Biochemist: How does a binder cover a greasy patch while also accommodating the charges and exposed backbone around it? That is the problem at this site on a reverse transcriptase-like protein from the Terrabacteria group.

The target sequence is: MEKHMTLFVDGAARGNPGPAGVAAVLVDDDGREAFIAKEYIGEATNNAAEYRALMLGLCLATGVARELSVRSDSELVVRQVKGEYKVKNVQLKEYVARVMALLGQFGKVQISSIPREENARADELANSAIDEFQAGERDEAPGAPGRAQERLFDV

The starting minibinder, 90 residues long, is: MFKEDIKRIKELLERLKKSPIYKEAREEFEEIERYLEVLEKLYEKYPDGKYFGGDDFEYDIFNIMLRQILRKLEAIIKYYKEKYGEEEEQ

In silico complex, binder last:
């Protein structure tokens, strides 16, 4: 387990709501992309996708880092998580609560917003998750491996 | 459940490490092993994914991480079959 890592997250939605993808990139202090994760999450609003990306990244980081610097290009989400903006939406309140619980698992956490152009890698991964799903012709149930991936064990 | 998936992945990795592709893709194998270690830690913390299985949120970090590992394995196996597998009947 590393002492410190930097987490980049992005949620992409094609429409608000629309087909959505999430991504997380964990970067070590040497600048290496140590871990990445991406997923198609079905239809979501822009803000829901951003929160779900943050939850994905925080879950991933609890296995690898004790201290975390979190970067998001959503100033709204960052301010809501920091308690600087009031959240009225019931679903977003639930996301904030889940995020706060995850943040509490780290010894030290810093979360800040960054310019969109500085989050290009996470954005690319989130969009690729949507593209990969759409190329597969069908919606997959979240969380289940596809049939093609099961064949990896049979050969 | 997920424990069996982890076991199957470890067995597949051991088989692939015996092939010529291992020396050529050492960094990719090391990467997959790092992801597998994370998945094992998450499984210890949330056995059978119960933490993530809420009714209002069908978000399952176990399956997402498993997919990441399987995608990386699929890429390695696809490359192996293209380079070595199609020539095995000589």
């Amino acid at each position: 387990m590393e002492k410190h890592m930097t987490l980049f997250v992005d949620g992409a939605a094609r429409g608000n709501p629309g087909p959505a993808g999430v991504a997380a990139v964990l970067v070590d202090d040497d600048g290496r992309e140590a871990f990445i994760a991406k997923e198609y999450i079905g239809e979501a609003t822009n803000n829901a996708a951003e929160y779900r990306a943050l939850m994905l990244g925080l879950c991933l980081a609890t296995g690898v880092a004790r201290e975390l610097s979190v970067r998001s290009d959503s100033e709204l989400v960052v301010r809501q998580v920091k308690g600087e903006y009031k959240v009225k939406n019931v679903q977003l309140k639930e996301y904030v609560a889940r995020v706060m619980a995850l943040l509490g698992q780290f010894g030290k956490v810093q979360i800040s917003s960054i310019p969109r152009e500085e989050n290009a890698r996470a954005d690319e991964l989130a969009n690729s998750a949507i593209d990969e799903f759409q190329a597969g012709e069908r919606d997959e149930a979240p969380g289940a491996p596809g049939r093609a991936q099961e064949r990896l064990f049979d050969v | 459940m997920f424990k069996e998936d982890i076991k199957r992945i470890k067995e597949l990795l051991e088989r692939l490490k015996k092939s010529p592709i291992y020396k050529e893709a050492r960094e990719e194998f090391e990467e997959i092993e790092r992801y597998l270690e994370v998945l094992e830690k998450l499984y210890e913390k949330y056995p059978d994914g119960k933490y993530f299985g809420g009714d209002d949120f069908e978000y399952d970090i176990f399956n997402i991480m498993l997919r990441q590992i399987l995608r990386k394995l699929e890429a390695i196996i696809k490359y192996y079959k293209e380079k070595y597998g199609e020539e095995e009947e000589q």

Structural biologist: Every structure here, and every gain, loss or unchanged result, is a computational estimate rather than a measurement. The binder's second and third helices cover target Phe35, Leu56, Leu60 and Val64, while its first and third meet Leu152 and Phe153 near the target's C-terminus.

Biochemist: What does tyrosine in place of Arg8 do?

Structural biologist: Arg8, in the binder's first helix, forms a salt bridge with target Glu150 and lies against Phe153. The design ranks about level with the start, which remains the running best. Tyrosine meets target Ala148 and Gln149 instead, so new packing may offset the lost charge pair.

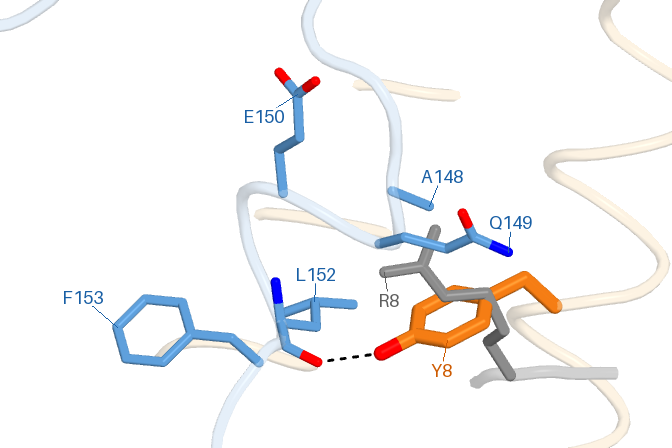
Tyrosine in place of Arg8, near target Ala148, Gln149, Glu150 and Phe153, with the old side chain gray, the new one orange and target residues blue. Dashes in these pictures mark polar contacts in a single prediction; the text counts only contacts that most of the models share.

Biochemist: And alanine in place of Leu70?

Structural biologist: This third-helix leucine touches target Pro145, Gln149, Leu152 and Phe153. Predicted stability is essentially unchanged, so leucine stays. Alanine keeps only Gln149, but binder Asp60 and Leu73 pick up contacts that may compensate.

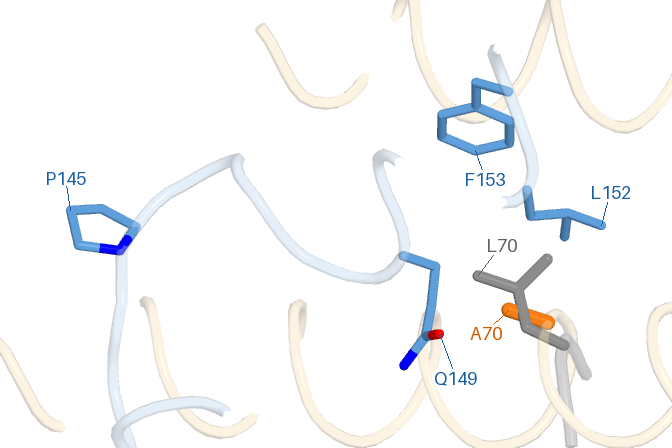
Alanine in place of Leu70, beside target Pro145, Gln149, Leu152 and Phe153.

Biochemist: What about glutamine in place of Arg8 with tyrosine in place of Phe57?

Structural biologist: Arg8 pairs with target Glu150, while Phe57, on the binder's second strand, grazes target Arg98. The ranking holds steady, and neither change is kept. Glutamine only brushes target Gln149, whereas tyrosine rests against target Arg52 and Met55. A loss and a gain may cancel.

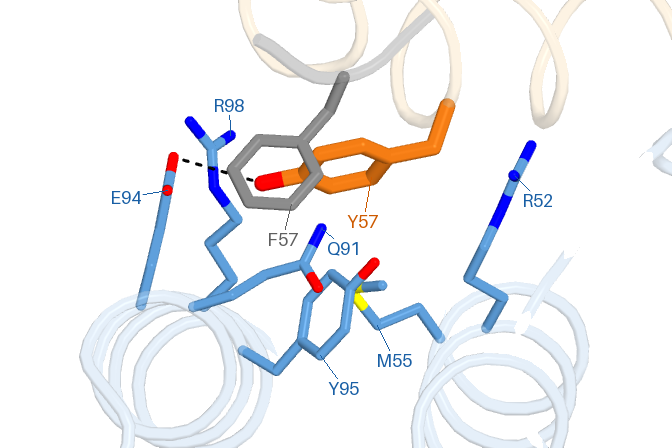
Tyrosine in place of Phe57, near target Arg52, Met55 and Arg98.

Biochemist: Methionine in place of Leu12, together with threonine in place of Lys45?

Structural biologist: First-helix Leu12 touches target Leu152 and Phe153, and second-helix Lys45 hydrogen-bonds to target Gln105. The predicted effect is neutral, leaving the running best as it is. The binder shifts, methionine finds no steady partner, and threonine scarcely reaches Gln105. The contacts don't explain why these losses are tolerated.

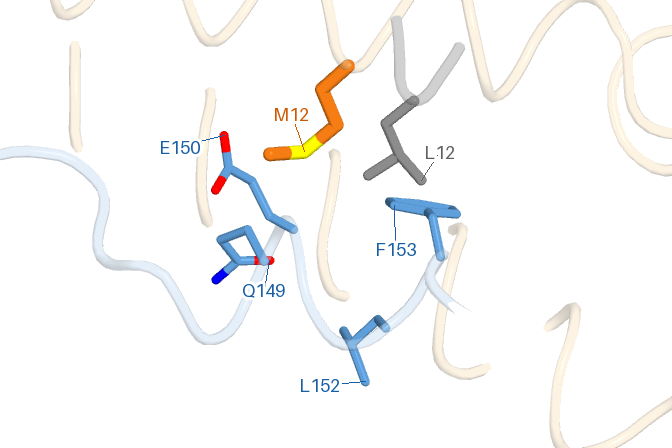
Methionine in place of Leu12, near target Leu152 and Phe153.

Biochemist: How does arginine in place of Lys41 fare?

Structural biologist: Lys41, in the second helix, sits against target Gly63 and hydrogen-bonds to its backbone. The change is predicted to stabilize the complex greatly, giving a new running best. Arginine keeps those interactions and reaches target Met1, while binder Leu42 settles against Gly63. Its broad, flat guanidinium group probably combines hydrogen bonding and packing better than lysine's amine.

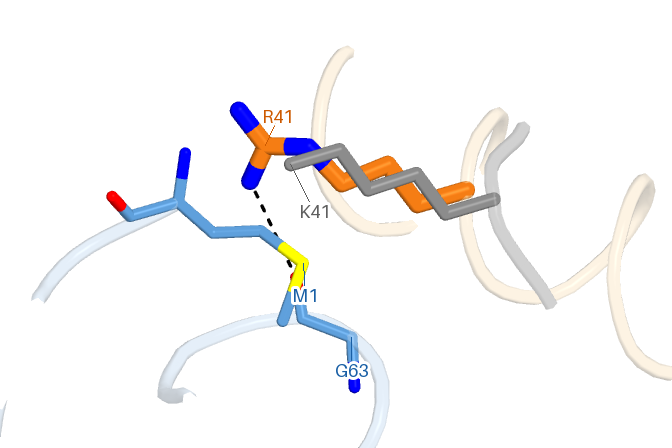
Arginine in place of Lys41, beside target Met1 and Gly63.

Biochemist: What happens with tyrosine in place of Arg71?

Structural biologist: Arg71, in the third helix, lies near another positive charge, target Arg138. The design ranks lower, so arginine stays. Tyrosine leans on Arg138, but the binder shifts and its Tyr46 loses a hydrogen bond to target Gln105. Removing an apparent repulsion may cost more elsewhere than it saves.

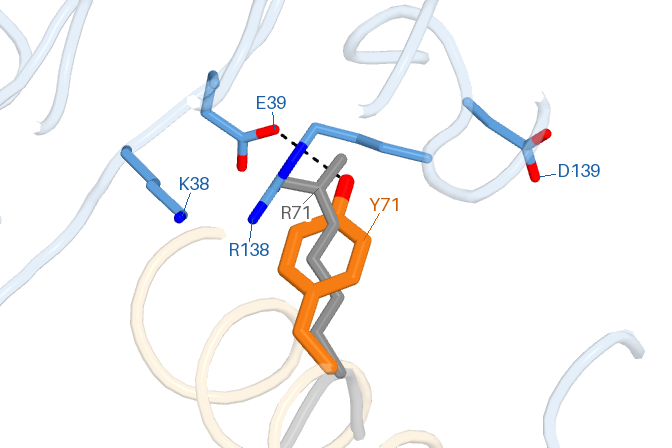
Tyrosine in place of Arg71, with the old binder overlaid on the new pose, near target Lys38, Glu39 and Arg138.

Biochemist: And alanine in place of Leu70, with Arg41 present?

Structural biologist: Leucine still contacts target Pro145, Gln149, Leu152 and Phe153. This trial ranks about even with the running best and is not carried forward. Alanine retains just Gln149, suggesting that leucine's extra contacts bring little net benefit.

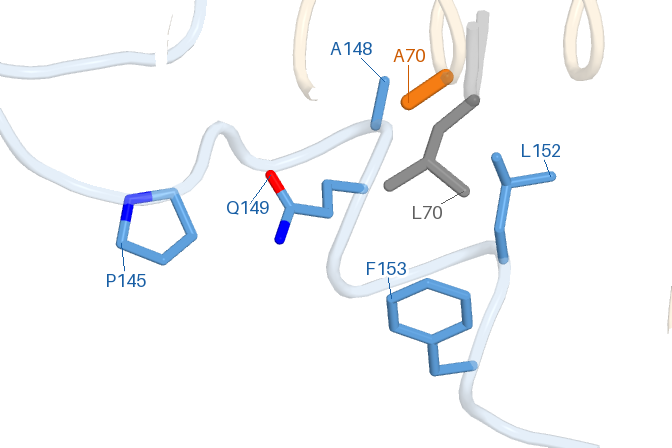
Alanine in place of Leu70, near target Pro145, Gln149, Leu152 and Phe153.

Biochemist: What about leucine in place of Phe57?

Structural biologist: In the running best, this ring lies against target Glu94, Tyr95 and Arg98. Leucine is predicted to destabilize the complex severely and is dropped. It touches only target Met55, and the binder's second helix loses packing against target Met1 and Gly63. A broad aromatic side chain may help seat the whole binder.

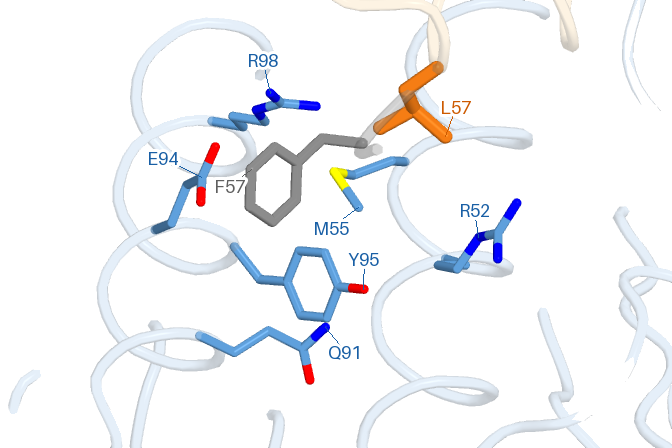
Leucine in place of Phe57, near target Met55, Glu94, Tyr95 and Arg98.

Biochemist: Asparagine in place of Asp5?

Structural biologist: Asp5, in the first helix, has no steady target partner in the running best. The ranking hardly moves, and the change is not kept. Asparagine hydrogen-bonds to target Gln149, but binder Arg8 loses its salt bridge to target Glu150, perhaps an even trade.

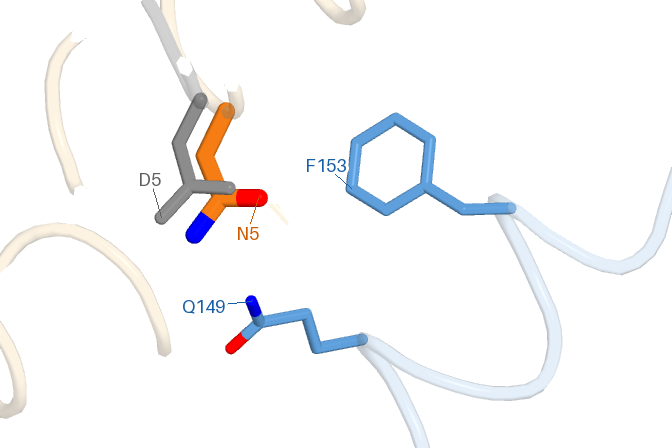
Asparagine in place of Asp5, near target Gln149 and Phe153.

Biochemist: What if asparagine in place of Asp5 comes with glutamate in place of Gln68?

Structural biologist: Asp5 lacks a steady contact, while third-helix Gln68 hydrogen-bonds to the backbone of target Ile36. The pair ranks higher, and both join the running best. Asparagine grazes target Phe153, glutamate rests against Ile36, and binder Ile64 gains contact with target Ala37. Since asparagine alone is neutral, glutamate or the combination seems responsible. Nearby target Lys38 might favor a negative charge, though no salt bridge to it appears.

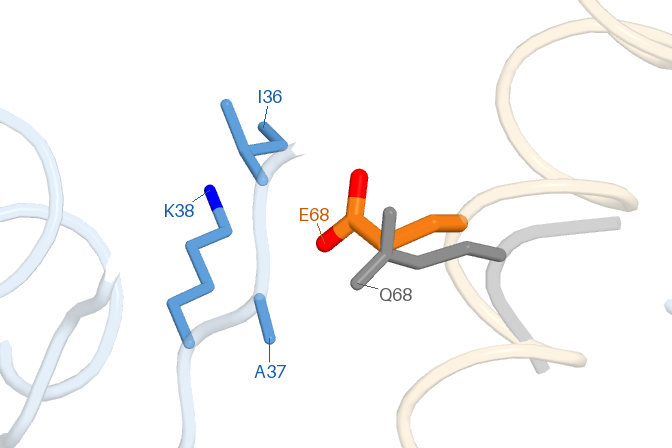
Glutamate in place of Gln68, beside target Ile36, Ala37 and Lys38.

Biochemist: How about tyrosine in place of Phe57 with isoleucine in place of Glu68?

Structural biologist: Phe57 now touches target Arg52, and Glu68 touches target Ile36. This design ranks far lower and is set aside. Tyrosine only skims target Met55 and Arg98, isoleucine meets target Ala37, and the second helix loses packing. Losing a polar side chain beside exposed backbone may hurt, but neither change is tested alone.

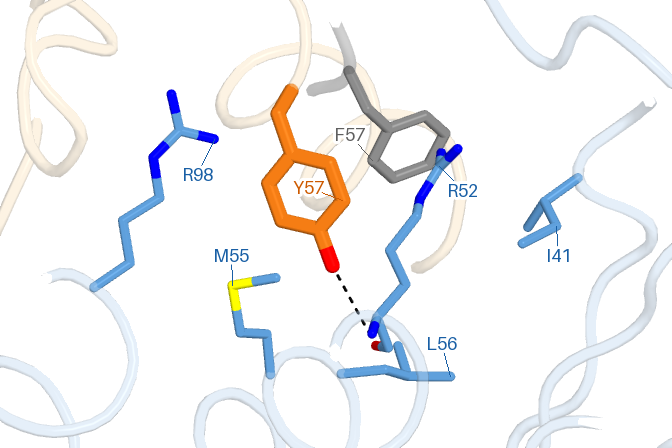
Tyrosine in place of Phe57, near target Arg52, Met55 and Arg98.

Biochemist: And leucine in place of Val38 with tyrosine in place of Arg71?

Structural biologist: Second-helix Val38 nestles against target Phe35, Gly63 and Val64. Arg71 now forms a salt bridge with target Glu132, despite positive neighbors. The pair is predicted to destabilize the complex, so neither stays. Leucine keeps valine's partners, while tyrosine exchanges the bridge for contact with target Ala148. Tyrosine is the likelier culprit given its earlier result, though leucine may contribute.

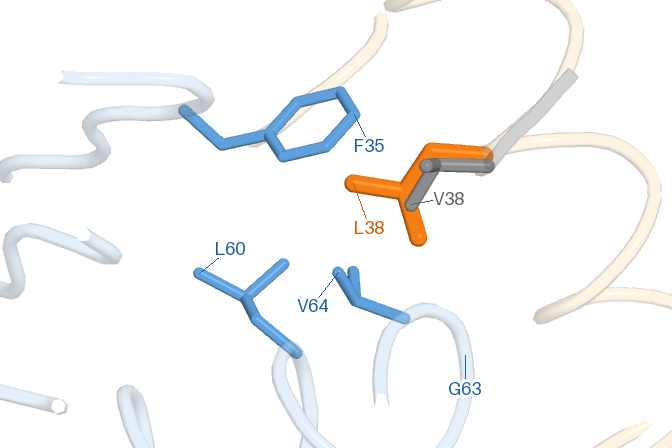
Leucine in place of Val38, beside target Phe35, Gly63 and Val64.

Biochemist: What does leucine in place of Asn63 do?

Structural biologist: The binder's Asn63, in the third helix, lies against Gly143 in a target loop. The design ranks much lower, and asparagine is retained. Leucine meets target Pro142 instead, while binder Glu68 loses target Ile36 and binder Arg71 loses its salt bridge. A small polar amide probably suits the loop's backbone better than a branched hydrocarbon.

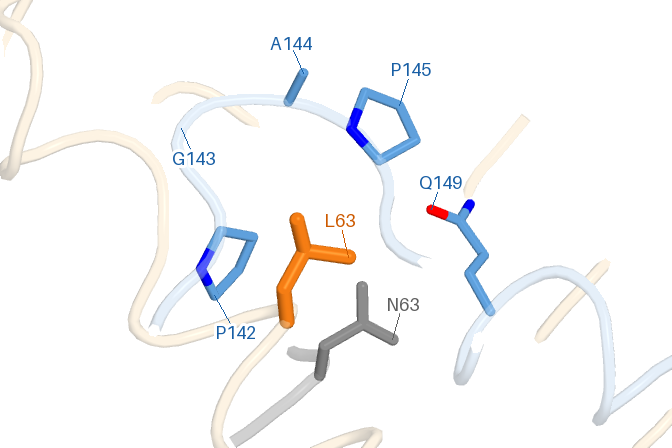
Leucine in place of Asn63, near target Pro142, Gly143 and Pro145.

Biochemist: Lysine in place of Arg34, plus aspartate in place of Glu74?

Structural biologist: Second-helix Arg34 rests on target Phe35, and third-helix Glu74 on target Leu152. Together the changes rank lower and are discarded. Lysine keeps Phe35, aspartate pairs with target Arg151, and binder Arg8 loses its bridge to target Glu150. Both charges are conserved, so reach or shape probably matters, although the blame can't be divided.

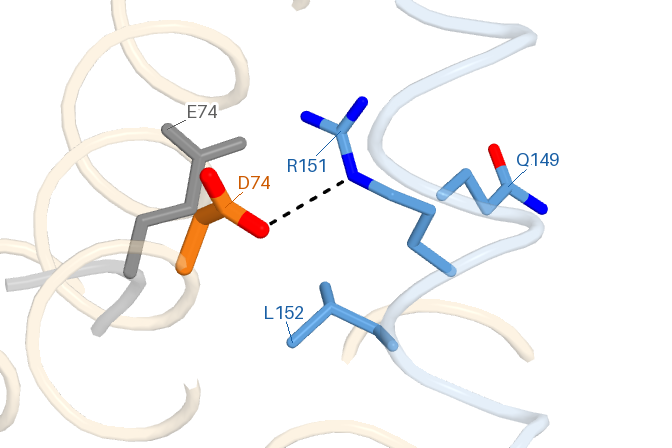
Aspartate in place of Glu74, near target Arg151 and Leu152.

Biochemist: What about phenylalanine in place of Leu42?

Structural biologist: Leu42, in the second helix, fits against target Leu60 and Gly63. The change is predicted to destabilize the complex strongly, so leucine remains. The ring keeps both partners and adds target Cys59, but binder Leu70 loses target Leu152. Extra bulk in a snug spot may disturb the fit farther away.

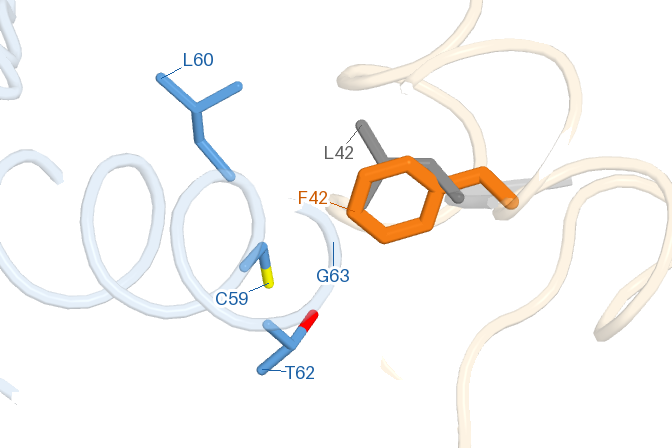
Phenylalanine in place of Leu42, beside target Cys59, Leu60 and Gly63.

Biochemist: And tyrosine in place of Ile64?

Structural biologist: This third-helix isoleucine touches target Ala37 and Glu39. The trial ranks far lower than the running best, which stands. Tyrosine spreads along target Ile36, Ala37 and Lys38, while binder Glu68 loses its Ile36 contact and binder Arg71 its salt bridge. The ring may crowd its neighbors off the target.

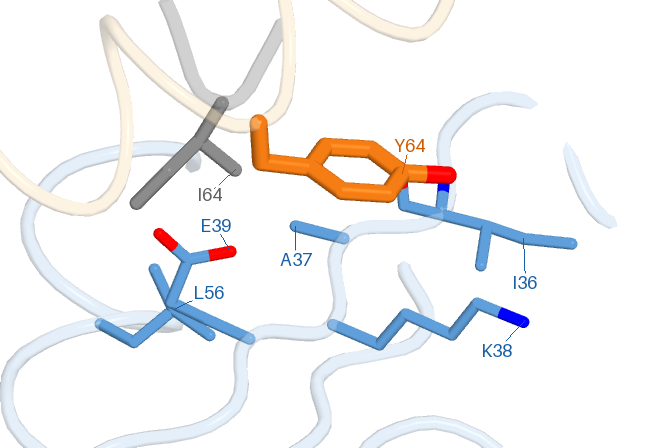
Tyrosine in place of Ile64, along target Ile36, Ala37, Lys38 and Glu39.

Biochemist: How does lysine in place of Arg67 fare?

Structural biologist: Arg67, in the third helix, pairs with target Glu39 and sits near target Arg138. Predicted stability is about the same, and arginine stays. Lysine preserves both relationships, suggesting that positive charge is the main requirement here.

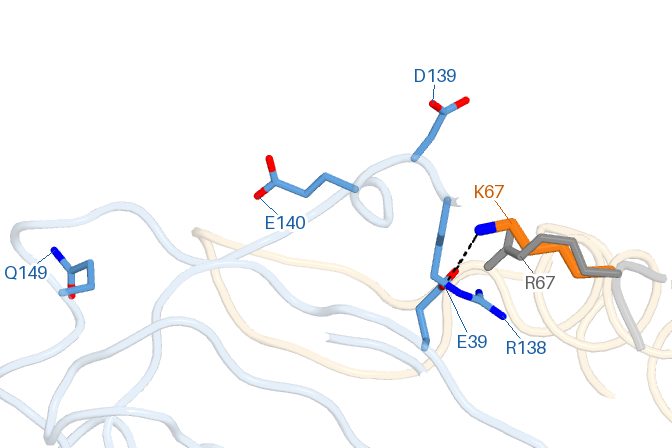
Lysine in place of Arg67, near target Glu39 and Arg138.

Biochemist: And alanine in place of Leu70, with Asn5, Arg41 and Glu68 present?

Structural biologist: Leucine again touches target Pro145, Gln149, Leu152 and Phe153. Here the change is predicted to stabilize the complex, and it is kept. Alanine sits against target Ala148 and Leu152. Binder Asn5, Tyr51 and Asp60 gain packing against target Phe153, Met55 and Gly143, respectively, although the Arg8 salt bridge and some other contacts with Leu152 disappear. A smaller side chain may let the surfaces settle differently. Since the same change is neutral in earlier trials, its benefit seems to depend on Asn5, Glu68 or both.

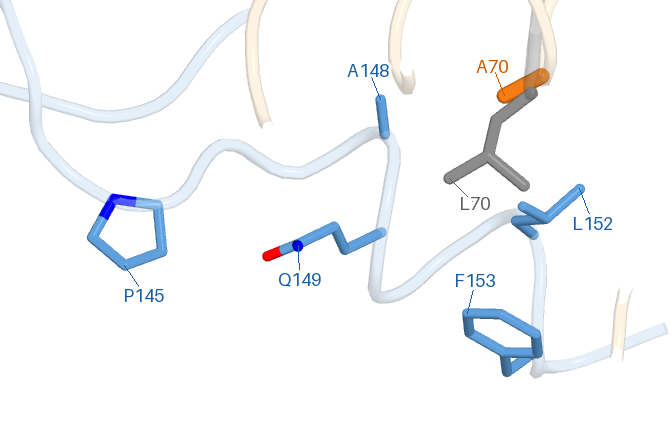
Alanine in place of Leu70, beside target Ala148, Gln149, Leu152 and Phe153.

Biochemist: Which design ranks highest overall?

Structural biologist: The one carrying Asn5, Arg41, Glu68 and Ala70. It ranks far higher than the start, and its interface is predicted with confidence.

Its sequence is: MFKENIKRIKELLERLKKSPIYKEAREEFEEIERYLEVLERLYEKYPDGKYFGGDDFEYDIFNIMLREIARKLEAIIKYYKEKYGEEEEQ

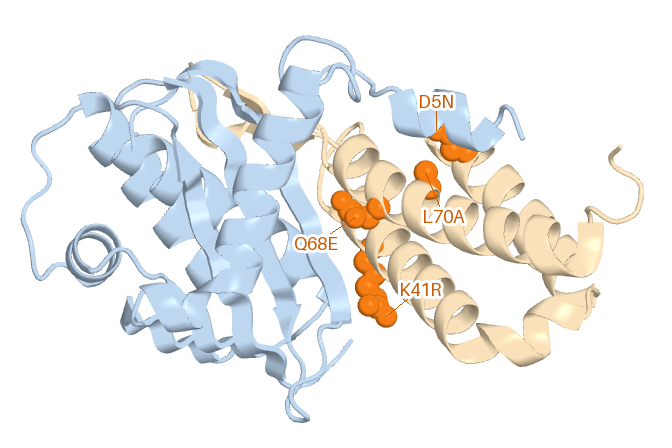
The whole final complex, with the target pale blue, the binder pale orange and side chains that differ from the start as orange spheres.

Biochemist: So what does this target want from a binder?

Structural biologist: The predictions favor compact hydrophobic side chains at the center: binder Val38 and Leu42 over target Phe35, Leu60, Gly63 and Val64, and binder Ile64 against target Ala37. They favor arginine at binder position 41, reaching target Met1 and the Gly63 backbone, and an aromatic ring at 57, near target Arg52, Met55 and Tyr95.

Along the binder's third helix, they favor polar Asn63, which in the final model hydrogen-bonds to the backbone of target Ala144 and Gly146, a positive charge at 67 for target Glu39, and Arg71 for target Glu132. Binder Glu68 is favored alongside Asn5, and small Ala70 only once that pair is present.

They disfavor bulky rings at binder positions 42 and 64, leucine at 57 or 63, tyrosine at 71, and shortening Arg34 and Glu74 together. In these models, an added contact is seldom worth disturbing the fit of the surrounding interface.